Engineer: The target is the minor capsid protein from Heyndrickxia.

Target sequence: MISVQVDIGNIPKRIDKAIAYGLYVTSEQVRKDCNYYIPKDQGTLERSSFQASDLQRGEIVWDTPYARRLYYHPEYNFSKDKNPHARGLWFEEAKATRGSQWRTVAQEGVKRGLDRE

Starting minibinder sequence: QNRFTLNFGIKEFKKKMNKIIEEAIKKVNKEPKDKEDKKKLKEELEKELEKEAKKLFLKFIKKILFYEKDREQ

Here is the predicted structure of the unmutated complex.
Amino acid sequence: MISVQVDIGNIPKRIDKAIAYGLYVTSEQVRKDCNYYIPKDQGTLERSSFQASDLQRGEIVWDTPYARRLYYHPEYNFSKDKNPHARGLWFEEAKATRGSQWRTVAQEGVKRGLDRE
Amino acid sequence: QNRFTLNFGIKEFKKKMNKIIEEAIKKVNKEPKDKEDKKKLKEELEKELEKEAKKLFLKFIKKILFYEKDREQ
């Protein structure tokens, strides 16, 4: 045999799957921690985040006609009847309280994704 | 659109990771040797790429978590 080329054709796919897994578990945790703070009456805002999100692509979406307005207006008086933690800027608040856990989840998620064979 | 979206920008990270993988494959294929050397090189390359993938992913996550400039666009 004069030359044998290294076949690593499945390595890019394995890495891509591991990143997707890490992103999924991280995005899932971020969504959960954000939903701890979202305004709530009938649960439509929270439910839309499960229906509209694509966690494998790292996309978390609160898909209602009012989601963006509530996020960017933390000065609104949000009812605390259904969620005593209700506020705007819920990603900012979740990050401030849980950001180190998100980093840990991301680290462990990618490690686990790469260790799966 | 009145929805609120968090998008972690994985497309840019995947583009950078794919470039690293392509360069590593090219480097390994420059001087293939015998079958045993090829297996050893493949194993070493896998470990290196996994290490780079972890580093890049965590750098991407840190960027999002700490409000890097590309998140405010």

Analyst: The structures, and every call on whether an edit strengthens, weakens or preserves binding, are computed rather than measured.

Engineer: The first edit is isoleucine 61 to valine, in the binder's second helix, where the isoleucine rests against target Ala106. Does it reduce predicted binding?

Analyst: No, predicted binding holds. Valine still reaches target Ala106, so isoleucine's extra carbon seems unnecessary for this small nonpolar contact. The starting design remains the baseline.

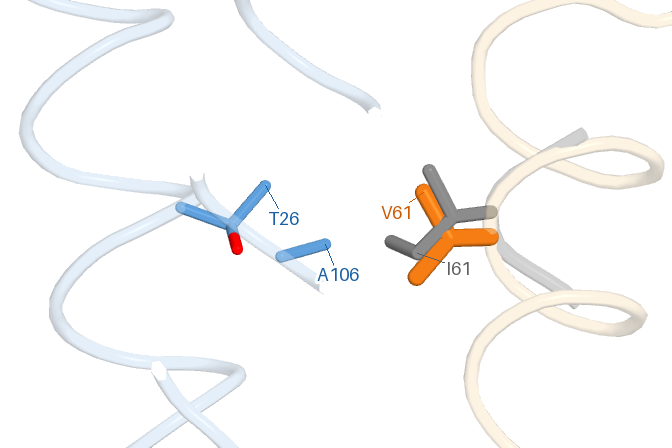
Isoleucine 61 to valine, with the old side chain in gray, the new one in orange, and target Thr26 and Ala106 in blue. Each close-up shows one of several predicted models, with close polar atoms joined by dashes; the text counts only contacts that most of the models share.

Engineer: Binder Phe8, in a loop, contacts target Leu23, Ser27, Val30, Gly58 and Ile60, and shares a backbone hydrogen bond with Gly58. What does phenylalanine 8 to histidine do to affinity?

Analyst: It lowers predicted affinity, so the baseline stays. Histidine keeps only target Leu23 and Gly58, hydrogen bonding to the latter's backbone. Elsewhere, binder Asn2 loses a backbone hydrogen bond with target Ala67, and binder Asn29 lets go of target Gln5 and Val6. The cost may lie in these wider shifts as much as in the local fit.

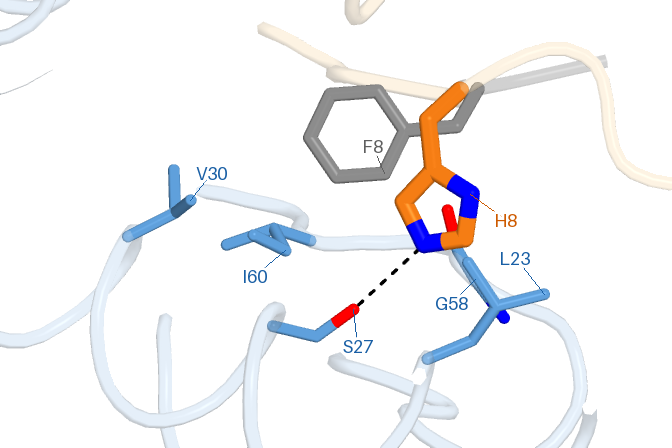
Phenylalanine 8 to histidine, with target Leu23, Ser27, Val30, Gly58 and Ile60.

Engineer: Lys62, in the binder's second helix, only grazes target Arg103. Is binding enhanced by lysine 62 to aspartate?

Analyst: Yes, predicted binding is enhanced, and this design becomes the baseline. Asp62 forms a salt bridge with target Arg103. Binder Lys54 also gains contact with target Val110, while binder Leu45 loses target Ile8. The likely reason for the gain is that a positive charge near the arginine gives way to a complementary negative one.

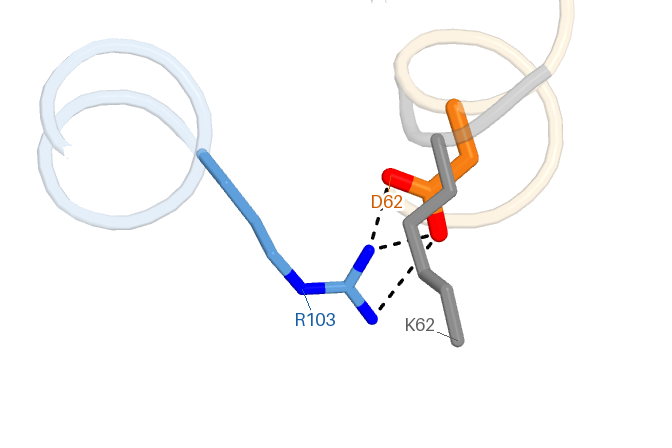
Lysine 62 to aspartate, with target Arg103.

Engineer: In this new baseline, binder Ile61 still touches target Ala106. Give a verdict on isoleucine 61 to valine here: tighter, looser or the same?

Analyst: The same, by prediction. Valine again keeps the Ala106 contact, suggesting that either branched side chain serves, even with aspartate next door. The baseline retains isoleucine.

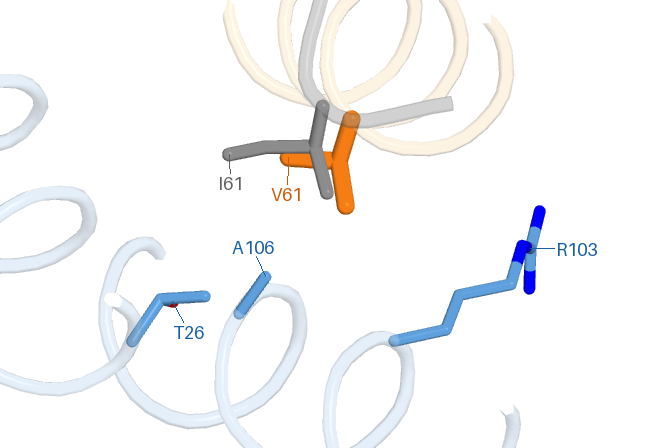
Isoleucine 61 to valine, with target Thr26, Arg103 and Ala106.

Engineer: The next design pairs arginine 3 to histidine with aspartate 62 to serine. Arg3, in the binder's opening loop, touches target Val61 and forms a salt bridge with Asp63, while binder Asp62 has its bridge to target Arg103. Does the pair reduce binding?

Analyst: Yes, it reduces predicted binding, and neither edit is kept. His3 still touches target Val61 and Asp63, and Ser62 hydrogen bonds to target Arg103, but both salt bridges are gone. Binder Lys54 also loses target Leu114. Losing the charge pairs probably matters, though the cost cannot be divided between the edits.

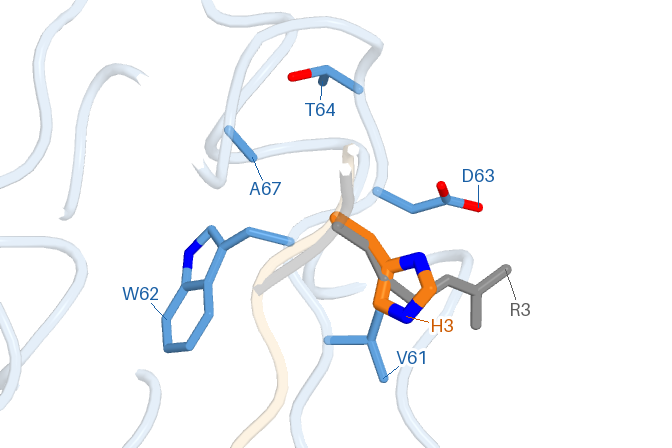
Arginine 3 to histidine, with target Val61, Trp62, Asp63, Thr64 and Ala67.

Engineer: Lys33, in a binder loop, just brushes target Val4. What does lysine 33 to alanine do to affinity?

Analyst: Nothing meaningful; predicted affinity holds steady. Alanine has no lasting contact with the target, so the lysine's glancing touch probably contributes little. The baseline is unchanged.

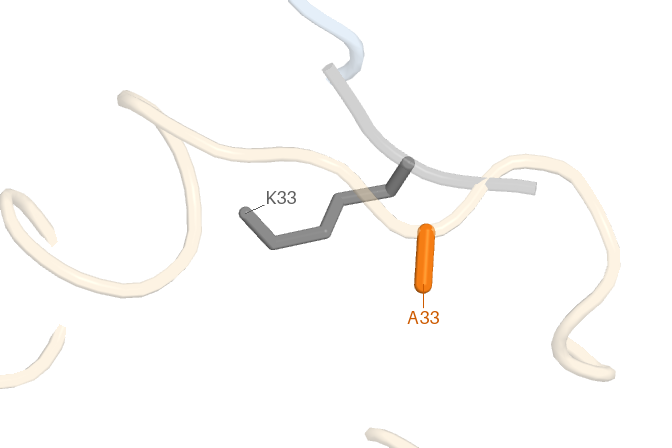
Lysine 33 to alanine, with no target residue near enough to be drawn.

Engineer: Binder Phe8 now lies against target Leu23, Ser27, Val30 and Gly58, with its backbone bond to Gly58. Is binding enhanced by phenylalanine 8 to lysine?

Analyst: No, predicted binding is essentially unaltered, and Phe8 stays. Lysine makes no stable target contact, and the binder's first residues rearrange. Gln1 picks up target Val61 and Asp63, Asn2 trades backbone bonds with target Ala67 and Arg68 for one with Trp62, and Arg3 stops resting against target Asp63. The new contacts may compensate, but they don't really explain why lysine is tolerated when histidine is not.

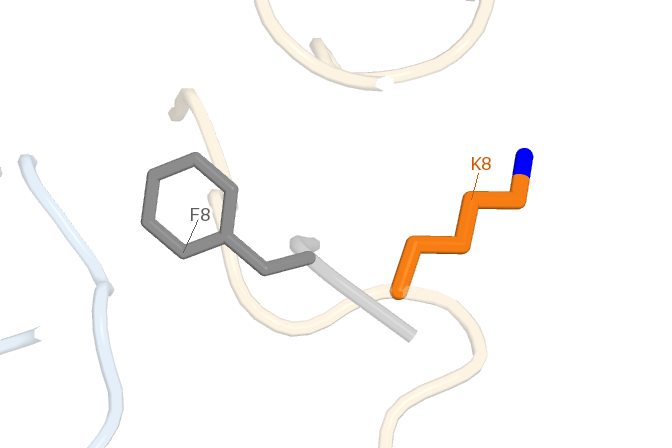
Phenylalanine 8 to lysine, with the old binder laid onto the new pose and no target residue close enough to draw.

Engineer: Glu50, in the binder's second helix, forms a salt bridge with target Arg14 and touches Leu114. Is glutamate 50 to methionine tighter, looser or the same?

Analyst: The same in the predictions, so the baseline stands. Methionine gives up the bridge but lies against target Arg14, Ile15 and Leu114, while binder Lys54 loses Leu114. Added nonpolar contact plausibly offsets the missing charge pair.

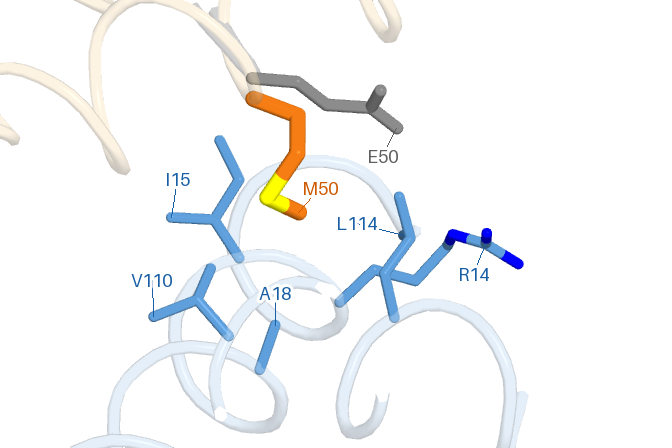
Glutamate 50 to methionine, with target Arg14, Ile15, Ala18, Val110 and Leu114.

Engineer: Farther along that helix, binder Phe66 sits against target Gly99. Does phenylalanine 66 to tryptophan reduce binding?

Analyst: No, computed binding holds. The larger ring leaves Gly99 and only skims target Lys95, which suggests that this position carries little of the interface. The edit is not kept.

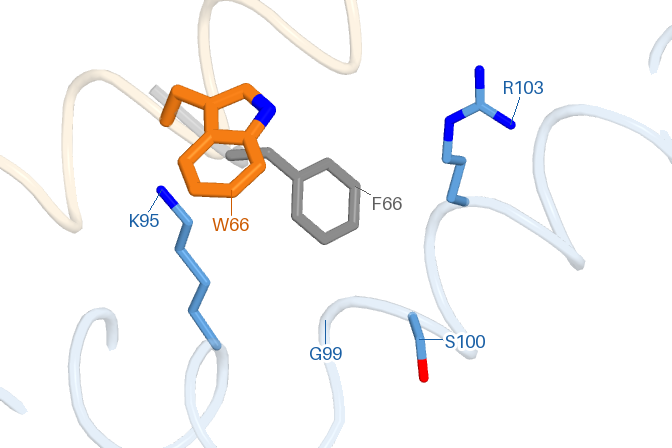
Phenylalanine 66 to tryptophan, with target Lys95, Gly99, Ser100 and Arg103.

Engineer: Next come leucine 6 to serine and aspartate 62 to tryptophan. Leu6, on the binder's strand, contacts target Ile60, Trp62 and Phe91 and pairs its backbone with Ile60. Binder Asp62 bridges to target Arg103. What do these edits do to affinity?

Analyst: They lower predicted affinity sharply, and the baseline stays. The binder can no longer be placed reliably on the target, so there are no new contacts to describe. Small, polar serine probably leaves a hydrophobic patch uncovered, and tryptophan cannot form the salt bridge. Either edit, or both, could be responsible.

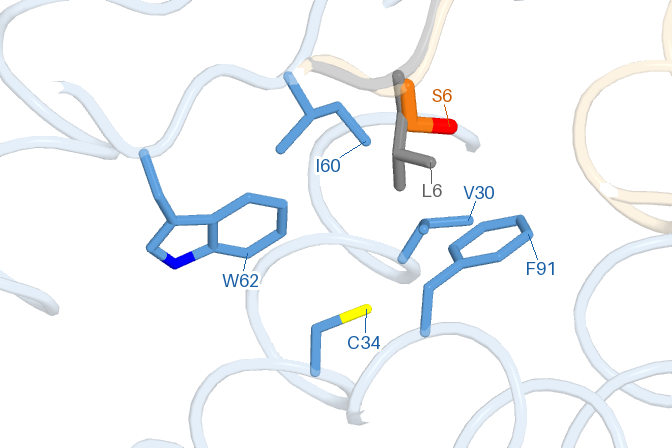
Leucine 6 to serine, with target Val30, Cys34, Ile60, Trp62 and Phe91.

Engineer: Phe13, in the binder's first helix, touches target Ile19. Is binding enhanced by phenylalanine 13 to tyrosine?

Analyst: Yes, modelled binding is enhanced, and Tyr13 joins Asp62 in the baseline. The ring still meets target Ile19, and binder Glu50 gains contact with target Ile15. The added hydroxyl shows no hydrogen bond to the target, so the contacts leave the gain largely unexplained. A subtle change in how the helices sit is one possibility.

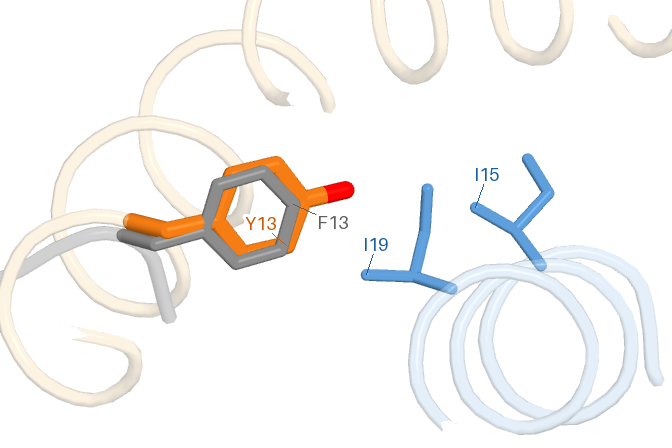
Phenylalanine 13 to tyrosine, with target Ile15 and Ile19.

Engineer: Now take lysine 38 to arginine with arginine 71 to serine. Lys38, in the binder's second helix, touches target Val4, Gln5 and Val6 and hydrogen bonds to the Gln5 backbone. Arg71, in the binder's tail, has no regular partner on the target. Tighter, looser or the same?

Analyst: Predicted binding is the same, and neither edit is carried forward. Arg38 touches only target Val4, and Ser71 stays out of contact. The lysine's hydrogen bond appears to be dispensable.

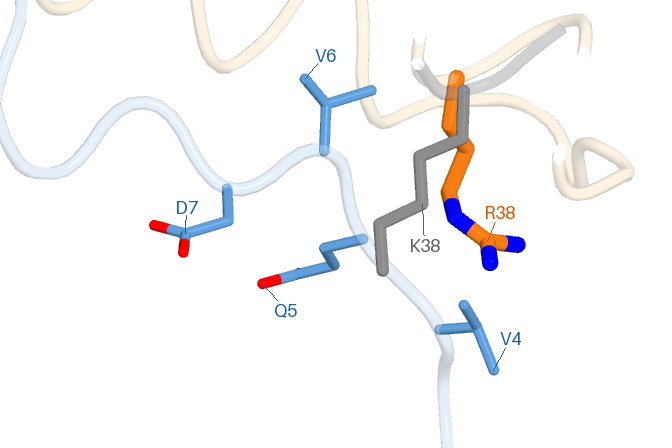
Lysine 38 to arginine, with target Val4, Gln5, Val6 and Asp7.

Engineer: Binder Ile21, in the first helix, touches target Pro12, and binder Lys54, in the second, touches target Val110. Does isoleucine 21 to tyrosine, together with lysine 54 to methionine, reduce binding?

Analyst: No, it increases predicted binding, and both edits enter the baseline. Tyr21 keeps target Pro12 and reaches Asp16 with a hydrogen bond. Met54 contacts target Gln107 as well as Val110. Binder Leu58 loses target Ala106, and binder Asp62 loses some close contact with target Arg103. Tyrosine's hydroxyl suits an acidic partner and methionine suits a nonpolar one, so either could help, but neither is tested alone.

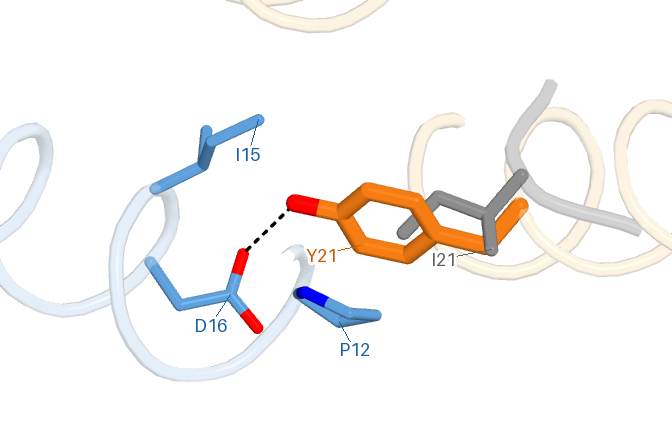
Isoleucine 21 to tyrosine, with target Pro12, Ile15 and Asp16.

Engineer: Ile25, in the binder's first helix, leans on target Ile8. What does isoleucine 25 to aspartate do to affinity?

Analyst: Nothing meaningful; computed affinity holds steady, and Ile25 stays. Aspartate still touches target Ile8 but brings its negative charge close to target Asp7. That would usually be unfavorable, and the contacts don't explain why it is tolerated.

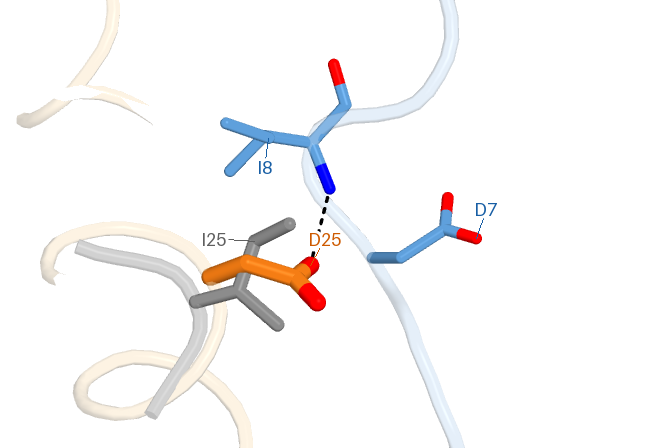
Isoleucine 25 to aspartate, with target Asp7 and Ile8.

Engineer: Leu65, late in the binder's second helix, contacts target Lys95, Gly99 and Trp102, and its backbone hydrogen bonds to Lys95. Is binding enhanced by leucine 65 to isoleucine?

Analyst: No, it is predicted to be essentially unaltered, so the baseline stands. Isoleucine touches target Lys95, Gly99 and Arg103, without the hydrogen bond. Binder Ala53 gains target Ile19, while binder Phe8 loses target Thr26. These similarly sized side chains seem to offer comparable fits.

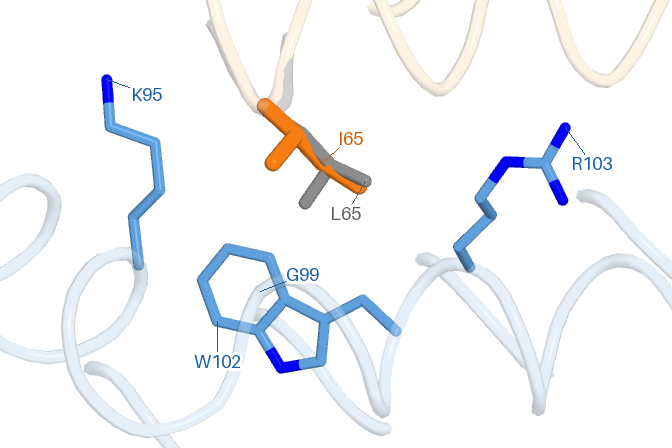
Leucine 65 to isoleucine, with target Lys95, Gly99, Trp102 and Arg103.

Engineer: Gln1, at the tip of the binder's opening loop, has only a faint contact with target Arg68. What is the verdict on glutamine 1 to serine: tighter, looser or the same?

Analyst: The same, as modelled, and Gln1 stays. Serine's contact is just as faint. Binder Glu68 gains a salt bridge with target Arg68, while binder Leu65 loses target Lys95 and Gly99, hydrogen bond included. Those changes may cancel out.

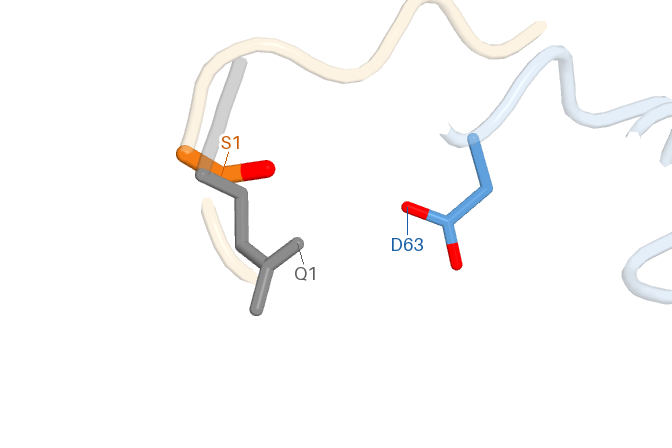
Glutamine 1 to serine, with target Asp63.

Engineer: In the baseline, binder Phe8 meets target Leu23, Thr26, Ser27 and Gly58, and binder Lys38 meets target Val6. Does phenylalanine 8 to aspartate, with lysine 38 to valine, reduce binding?

Analyst: Yes, predicted binding falls, and both edits are dropped. Asp8 has no persistent target contact, while Val38 touches target Val4 and Val6. The binder's first residues shift much as they do with lysine at position 8, but binder Phe4 also loses its backbone bond with target Trp62. Disturbed strand pairing may be the cost, though neither edit can be singled out.

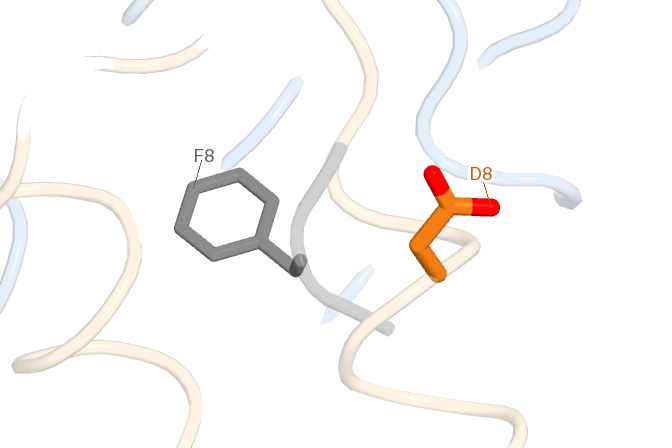
Phenylalanine 8 to aspartate, with the old binder overlaid on the new pose and no target residue near enough to show.

Engineer: Glu46, in the binder's second helix, touches target Ile11 and forms a salt bridge with Arg14. Glu72, in the binder's tail, has no consistent target contact. What do glutamate 46 to aspartate and glutamate 72 to asparagine do to affinity?

Analyst: Nothing meaningful; predicted affinity is steady, and neither is kept. Asp46 preserves both interactions, and Asn72 remains unengaged. Binder Phe8 gains target Val30, binder Lys42 loses target Ile11, and binder Leu65 loses target Gly99 and its hydrogen bond to Lys95. The shorter acid apparently reaches the arginine well enough.

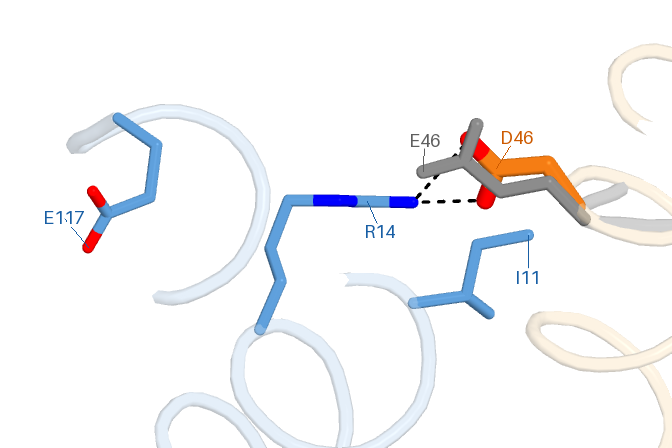
Glutamate 46 to aspartate, with target Ile11, Arg14 and Glu117.

Engineer: Which design is best overall?

Analyst: The one carrying lysine 62 to aspartate, phenylalanine 13 to tyrosine, isoleucine 21 to tyrosine and lysine 54 to methionine. It is predicted to bind far better than the start, with a confidently modelled interface.

Final sequence: QNRFTLNFGIKEYKKKMNKIYEEAIKKVNKEPKDKEDKKKLKEELEKELEKEAMKLFLKFIDKILFYEKDREQ

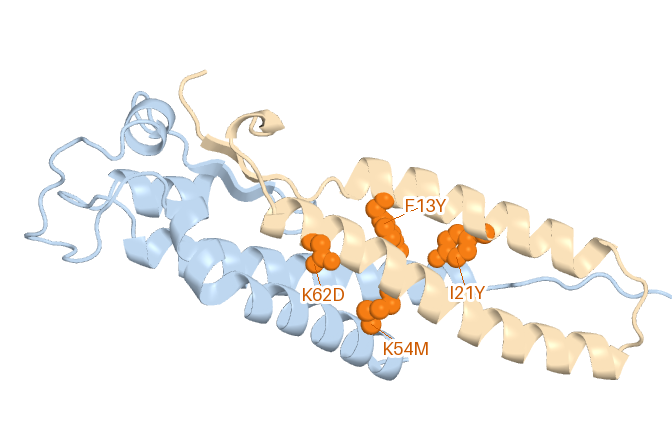
The whole final complex, with the target in pale blue, the binder in pale orange, and side chains that differ from the start as orange spheres.

Engineer: What does this target want from a binder?

Analyst: The predictions favor a short strand that pairs its backbone with target Ile60 and Trp62 and supplies hydrophobic side chains. Binder Phe4 sits among target Trp62, Tyr71, Tyr72 and Trp90, and binder Leu6 covers target Ile60, Trp62 and Phe91. Against the target's helices, binder Phe57 spans a patch that includes Ile19, Leu23 and Val110. Phe4 and Phe57 are never edited, so their importance is inferred from contacts alone.

On the binder's helices, the clearest predicted preference is for an acid at position 62, facing target Arg103. Tyrosine is favored at 13, beside target Ile19. So is the combination of tyrosine at 21, reaching target Asp16, and methionine at 54, against target Gln107 and Val110. There is latitude elsewhere in the binder: either acid at 46, glutamate or methionine at 50, and similar branched side chains at 61 and 65. Edits at its marginal positions 1, 33, 66, 71 and 72 bring no predicted gain.

The predictions argue against histidine at binder position 8, or aspartate there alongside valine at 38, although lysine at 8 is tolerated. They also disfavor giving up the salt bridges of binder Arg3 and Asp62 together. Most of all, they disfavor combining a small polar residue at 6 with a bulky, uncharged one at 62.